Scientist: The surface this nanobody covers is a mostly helical face of a bacterial DUF433 domain-containing protein, edged by loops and mixing aromatic, polar and charged side chains.

The target sequence is: MTPIPVIHKQYVEWRKNGYWIKESRVSLDSVVYAFLNGTSPEAIVQSFPVLTLEQVYGAIAFYLANREAIDAYLREGEAEFEKLRQAARDRKN

The starting binder is: QVQLQESGGGLVQPGGSLRLSCAASGSILGLPMMGWYRQVPGKERELVATISILGRTNFADSARGRFTISRGNAKNTVYLQMNNLKPEDTAVYYCWSLGFLDRYSETWGQGTQVTVSS

Modelled complex:
């Protein structure tokens, strides 16, 4: 029995200093944070209707396969965001 | 839309302890950061502590070493354990959350009074 041909896809790519869902303007960060909060893939699609359910599950699988690296990447982004937010708040005061 | 509900404030003697709790509701996308600010009448709100969903914490100098911050198992609850309280810690304590990063949407609770006096 010969296997039926199937498609293999990559769902996440590095560009512009971050990880992004391929063929979209949605960051991996967005999907991963929702996932970590316990939001279902179906509910995530409702919040990011430009994405397919396949893309959301693909992003989650990528995260789970690369947790250590992606967690470190996310922590670096959190630190930079906190710095920029505090600077903006200080300027308004 | 996110709503925050604080609890656990009250009156305590110097050197005492309090544990503040905050529960968030209404978020589908999760809350990357949660934390606590405080305000003394006549002054601006100031940071006390923050914690990210990944566990990264940040503390104001006045709180470092005396306070700890944690998130509940469901990630939508944040706790502030305040030990060795001083009269200078008297303030209204506000739960704070930062919503999805692209919009920088902040949400604030209604506040809970903490009073440290003899």
């Amino acid at each position: 029995m010969t296997p039926i041909p199937v498609i293999h896809k990559q769902y996440v790519e590095w560009r512009k200093n971050g990880y992004w869902i391929k063929e979209s303007r949605v960051s991996l960060d967005s999907v991963v944070y929702a996932f970590l909060n316990g939001t279902s893939p179906e509910a995530i699609v409702q919040s990011f209707p430009v994405l397919t359910l396949e893309q959301v599950y693909g992003a989650i699988a990528f995260y789970l396969a690369n947790r250590e690296a992606i967690d470190a990447y996310l922590r670096e982004g959190e630190a930079e965001f906190e710095k920029l937010r505090q600077a903006a708040r200080d300027r308004k005061n | 839309q996110v709503q925050l509900q604080e609890s656990g404030g009250g009156l305590v003697q110097p050197g005492g302890s309090l544990r503040l709790s905050c529960a968030a509701s209404g978020s589908i996308l999760g809350l990357p950061m949660m934390g606590w600010y405080r305000q003394v009448p006549g002054k601006e709100r100031e940071l006390v502590a923050t914690i990210s969903i990944l566990g990264r914490t940040n503390f104001a100098d006045s709180a470092r070493g005396r306070f700890t911050i944690s998130r509940g198992n469901a990630k939508n609850t944040v706790y502030l354990q305040m030990n060795n309280l001083k009269p200078e810690d008297t303030a209204v304590y506000y739960c704070w959350s930062l919503g999805f990063l692209d919009r920088y949407s902040e949400t604030w609770g209604q506040g809970t009074q903490v009073t440290v006096s003899s």

What kind of evidence do we have?

Colleague: Every structure is a model, and every effect on binding comes from a computed score for the interface rather than from an experiment. Numbering runs sequentially along each chain, not by an antibody scheme. Each variant is compared with the working design, the best one up to that point.

Scientist: Take I28R, in the binder's CDR1. Ile28 makes a backbone hydrogen bond to the target's Thr39. What does arginine do there?

Colleague: The variant ranks about level with the start, so isoleucine stays. Arg28 keeps the backbone bond and adds a hydrogen bond to the target's Gln46. An exposed polar contact may gain little over contact with water.

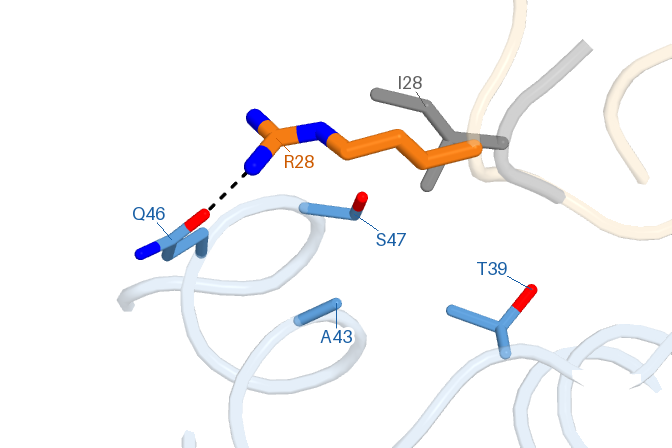
I28R beside target Thr39 and Gln46, with the old side chain gray, the new one orange and target residues blue. Here and below, any dashes link polar atoms that lie close in one sampled model; only those that persist from model to model count as bonds in the text.

Scientist: In CDR2, Ser52 hydrogen-bonds to the target's Glu78. How does S52K fare?

Colleague: It scores below the working design, and the model cannot place the binder with confidence. Lysine might seem a natural partner for glutamate, but it may be too long for a spot that serine already reaches.

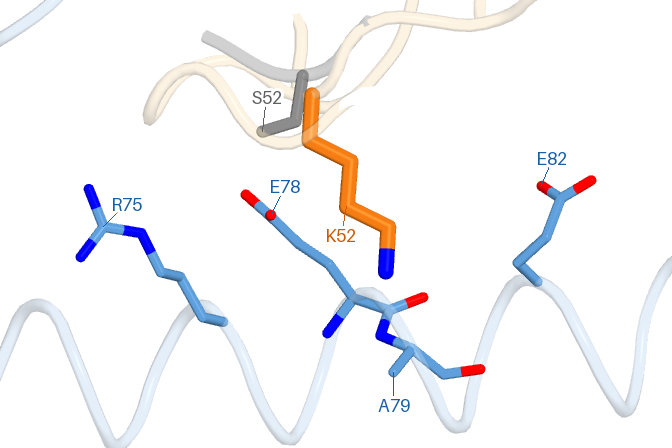
S52K laid onto the earlier design's pose, near target Arg75, Glu78 and Glu82.

Scientist: Nearby, Leu54 rests against the target's Leu74 and Arg75, and its backbone hydrogen-bonds to that arginine. What about L54S?

Colleague: This one ranks worse, with no dependable pose to inspect. Serine presumably cannot fill the space that leucine occupies against the helix.

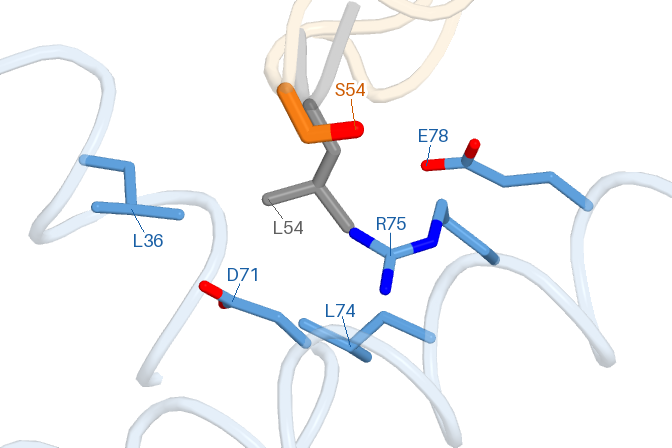
L54S with target Leu74, Arg75 and neighboring residues.

Scientist: In CDR3, Phe100 lies against the target's Ser30. What happens with F100Y?

Colleague: It scores far above the start and becomes the working design. Tyr100 contacts the target's Asp29 and Tyr33 as well as Ser30. A ring with a polar tip plausibly suits this partly polar patch, though no hydrogen bond from the hydroxyl is evident.

Other contacts rearrange too. The binder's Leu29 meets target Ala34, and the backbone of its Leu31 bonds to target Asn37. Binder Ile28, Ser52 and Leu54 lose their links to target Thr39, Glu78 and Leu74, respectively, and binder Arg56 comes near the like-charged target Arg75. The gain may therefore reflect how the whole binder settles.

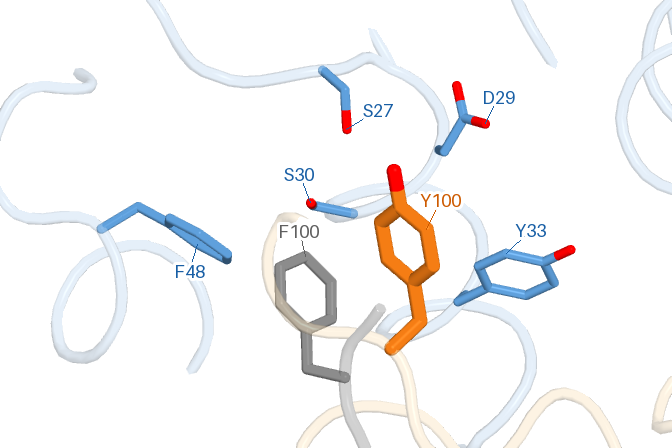
F100Y with target Asp29, Ser30 and Tyr33.

Scientist: Back in CDR2, Ile53 nestles against the target's Tyr33, Leu36 and Asn37. How does I53T compare?

Colleague: It ranks far worse, and its placement is uncertain. Threonine keeps the branch near the backbone but is shorter and more polar, so it likely makes a poor partner for the target's ring and leucine.

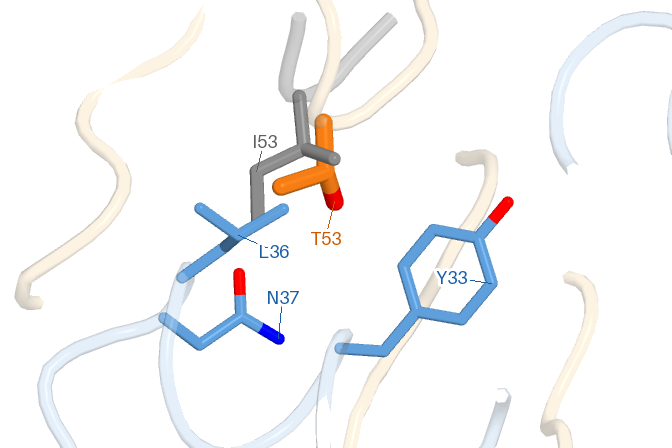
I53T with target Tyr33, Leu36 and Asn37.

Scientist: Gly30 in CDR1 only brushes the target's Tyr33, Ala34 and Asn37. What comes of G30K?

Colleague: The score falls far below the working design's, and no reliable pose emerges. Sparse contact need not mean spare room. Glycine may let the loop approach the helix closely, or adopt a backbone shape that other residues resist.

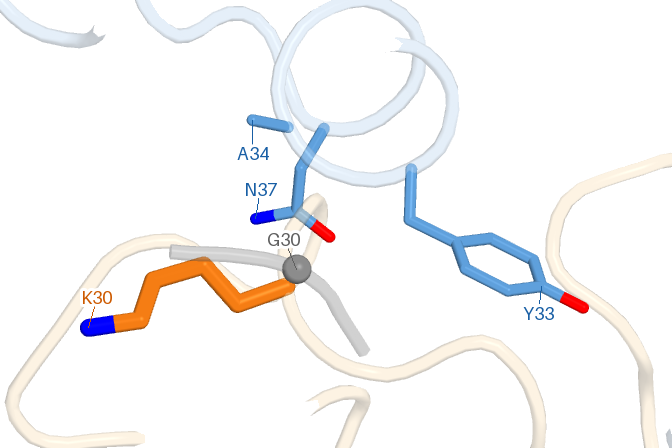
G30K laid onto the earlier design's pose, beside target Tyr33, Ala34 and Asn37.

Scientist: And G30Y, putting an aromatic ring on that same lightly touching position?

Colleague: Tyrosine also ranks far worse and leaves the pose unresolved. Since a charged chain and a ring fare alike, the likelier problem is bulk or the loss of glycine's flexibility. Gly30 stays.

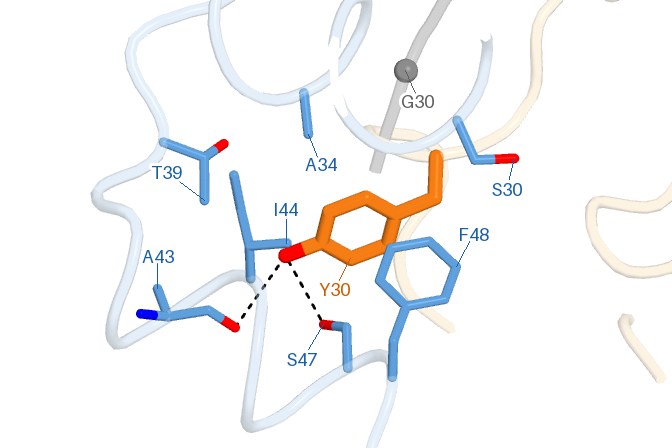
G30Y with target Ala34, Thr39, Ser47 and Phe48 among the surrounding residues.

Scientist: Pro32, also in CDR1, sits against the target's Tyr33. Where does P32S land?

Colleague: Far below the working design. Ser32 still touches Tyr33, and binder Leu54 regains target Leu74. However, the binder's Lys75 and Asn76 lose their contacts with target Asn37, and its Tyr104 loses a hydrogen bond to target Tyr33. Serine probably offers the ring too little nonpolar surface, and the effect seems to spread.

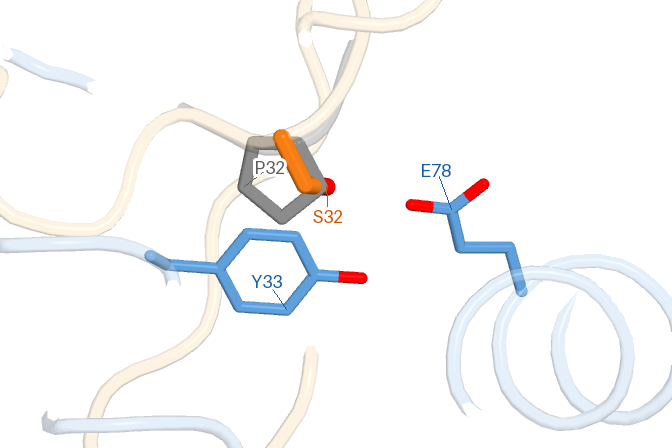
P32S with target Tyr33 and Glu78.

Scientist: CDR3's Leu98 leans on the target's Phe81. What is the result of L98T?

Colleague: The ranking is far worse, without a trustworthy model of the complex. Leucine can cover an aromatic ring with hydrocarbon, whereas the shorter, polar threonine probably leaves that patch poorly covered.

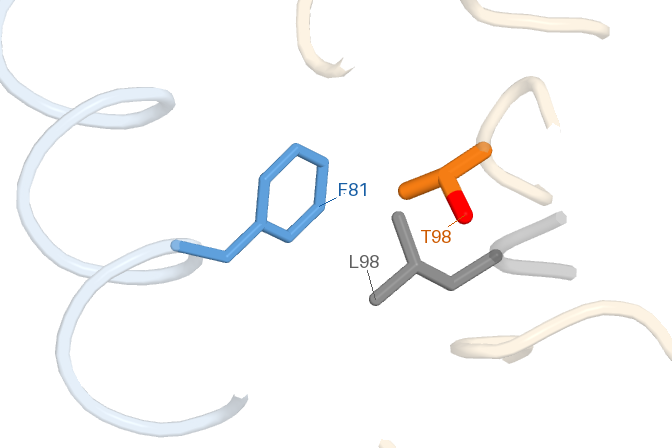
L98T with target Phe81.

Scientist: By now the binder's Ile28 only grazes the target's Asn37. What does I28D do?

Colleague: It scores far below the working design, and the binder has no well-defined placement. The old contacts don't explain this. Arginine was tolerated here, albeit in the starting design, so the trouble may be aspartate's negative charge or its effect on loop shape.

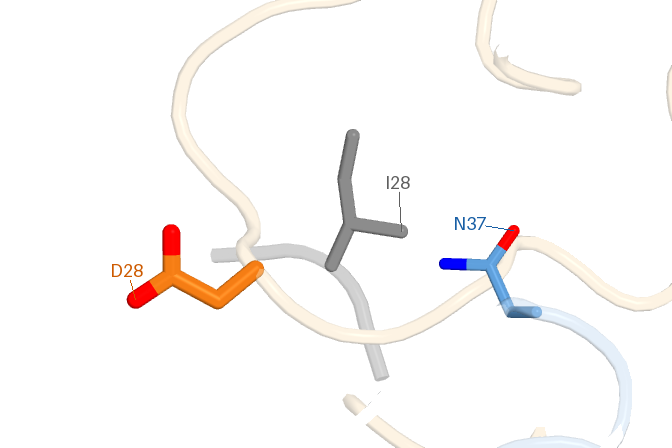
I28D with target Asn37.

Scientist: Tyr104 in CDR3 touches the target's Tyr33, Gly77, Glu78 and Phe81, and hydrogen-bonds to Tyr33 and the backbone of Glu78. How about Y104W?

Colleague: Tryptophan ranks worse. It still contacts Tyr33, Glu78 and Phe81, but the hydrogen bonds and the Gly77 contact disappear. New bonds from binder Asp102 to target Ser30 do not make up the difference. The site seems to suit tyrosine's particular shape and hydroxyl more than a larger ring.

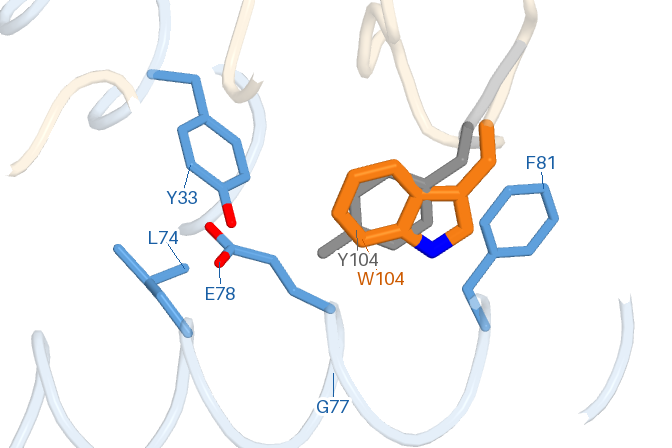
Y104W with target Tyr33, Gly77, Glu78 and Phe81.

Scientist: Return to the binder's Pro32, against target Tyr33. What does P32V give?

Colleague: This variant scores above the working design and takes its place, with Tyr100 carried along. Val32 keeps Tyr33 and also reaches the target's Glu78. Compact and nonpolar, valine plausibly fills this gap more fully than proline or serine. Elsewhere, binder Leu29 trades target Ser47 for Thr39, while binder Asn76 and Leu101 lose touch with target Asn37 and Phe48, respectively.

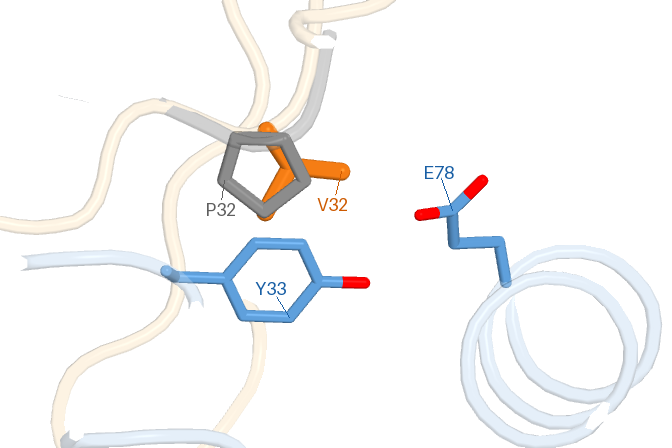
P32V with target Tyr33 and Glu78.

Scientist: Asp102 in CDR3 makes only glancing contact with the target's Ser30. What follows from D102Y?

Colleague: The ranking is essentially unchanged, so aspartate remains. Tyr102 meets target Phe48 and bonds through its backbone to Ser30, while binder Leu101 loses its own backbone bond to that serine. In the framework, binder Glu44 and Arg45 gain hydrogen bonds to target Asn93 and Arg89. The exchange at Ser30 may simply cancel out, and the extra contacts bring no clear benefit.

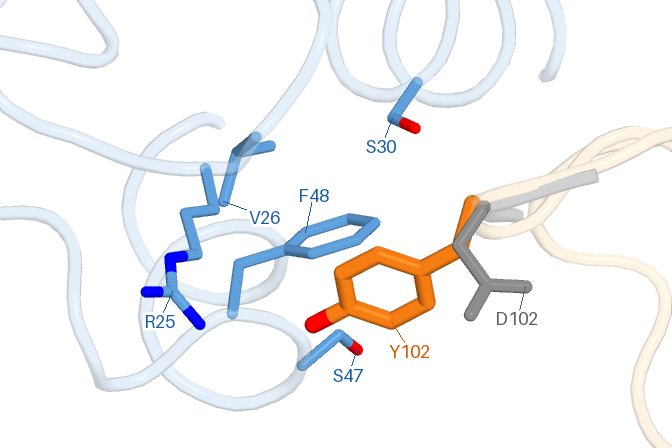
D102Y with target Ser30, Phe48 and nearby residues.

Scientist: The binder's Leu54 now rests against the target's Asp71. How does its isomer do, in L54I?

Colleague: It ranks far worse, and the model settles on no convincing pose. Isoleucine is just as large and nonpolar, but it branches closer to the backbone. Taken with the serine variant, this suggests that leucine's shape matters, either to the contact or to the CDR2 turn.

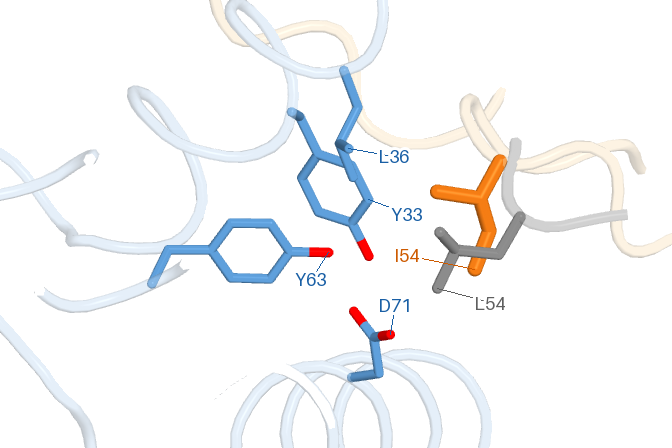
L54I with target Tyr33, Leu36, Tyr63 and Asp71.

Scientist: The binder's Val32 touches target Tyr33 and Glu78. What about V32L?

Colleague: Leucine scores far below valine, with the pose left in doubt. It may overfill the gap. Of the residues tried here, the compact nonpolar ones do best, which points to a limit on size as well as polarity.

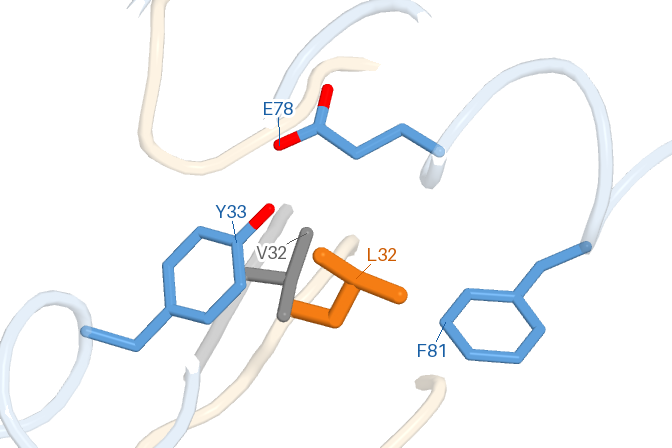
V32L with target Tyr33, Glu78 and Phe81.

Scientist: In the working design, Tyr104 lies along the target's Gly77, Glu78 and Phe81 and bonds to the backbone of Glu78. What is the effect of Y104N?

Colleague: The variant ranks far worse. The binder shifts, and Asn104 retains only Phe81. Binder Ser52 and Asn58 form hydrogen bonds to target Glu78 and Glu82, while binder Leu101 loses its bond to target Ser30. Asparagine can donate a hydrogen bond, but probably lacks the reach and flat surface to stand in for tyrosine.

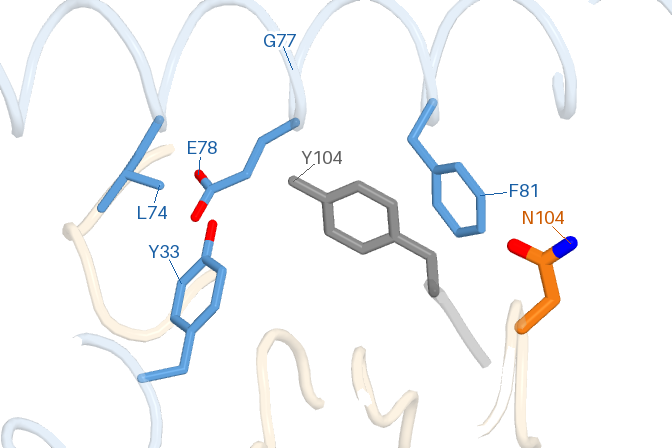
Y104N with target Gly77, Glu78 and Phe81.

Scientist: And Y104D, replacing that same tyrosine against target Gly77, Glu78 and Phe81?

Colleague: It too scores far below the working design. The pose moves, leaving Asp104 in only faint contact with target Arg85. The binder's Ile28 and Leu29 pick up contacts with target Asn37, Ala34 and Ser47, but its Leu101 again lets go of target Ser30. Losing the ring is the likely cost, perhaps compounded by a negative charge near target Glu78.

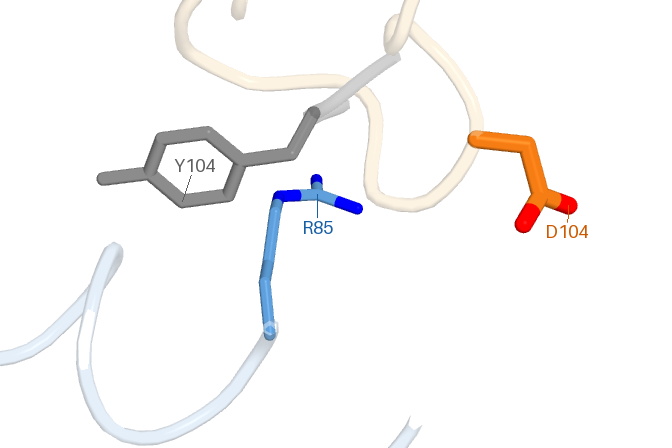
Y104D near target Arg85, with the old binder laid onto the new pose.

Scientist: Which design comes out best overall?

Colleague: The one carrying F100Y and P32V. It ranks far better than the start, though its predicted interface is only moderately confident and real binding is unknown.

Its sequence is: QVQLQESGGGLVQPGGSLRLSCAASGSILGLVMMGWYRQVPGKERELVATISILGRTNFADSARGRFTISRGNAKNTVYLQMNNLKPEDTAVYYCWSLGYLDRYSETWGQGTQVTVSS

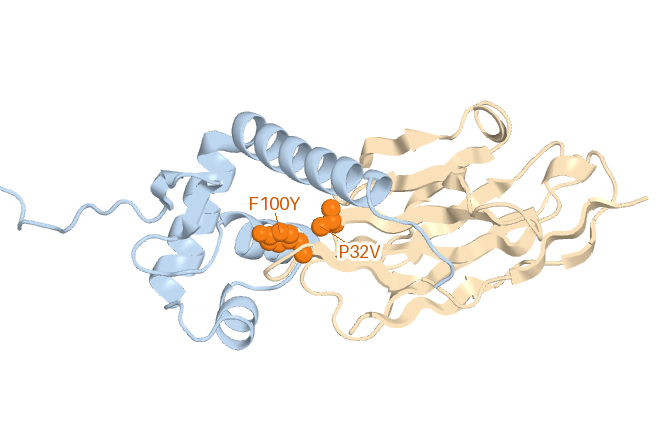
The whole final complex, with the target pale blue, the binder pale orange and the side chains changed by F100Y and P32V as orange spheres.

Scientist: So what does this target want from a binder?

Colleague: The predictions favor closely fitted side chains around the target's Tyr33 and Phe81. Around Tyr33, that means a compact nonpolar valine at binder position 32, isoleucine at 53, and tyrosine at 100, which also covers target Asp29 and Ser30. Against Phe81, they favor leucine at binder position 98 and tyrosine at 104, which also bonds to the target's Glu78 backbone. Binder positions 30 and 54 do best as glycine and leucine.

In the model, binder Leu29 adds contact with target Ala34, Thr39 and Phe48, and binder Tyr37 and Glu106 hold target Arg85 through a hydrogen bond and a salt bridge, though no variant tests these.

The predictions argue against bulk at binder positions 30 and 32, lysine at 52, aspartate at 28, and small polar residues at 32, 53, 54, 98 or 104. Even conservative replacements, such as isoleucine at 54 or tryptophan at 104, score lower, and extra contacts at the rim offer no clear gain in predicted binding.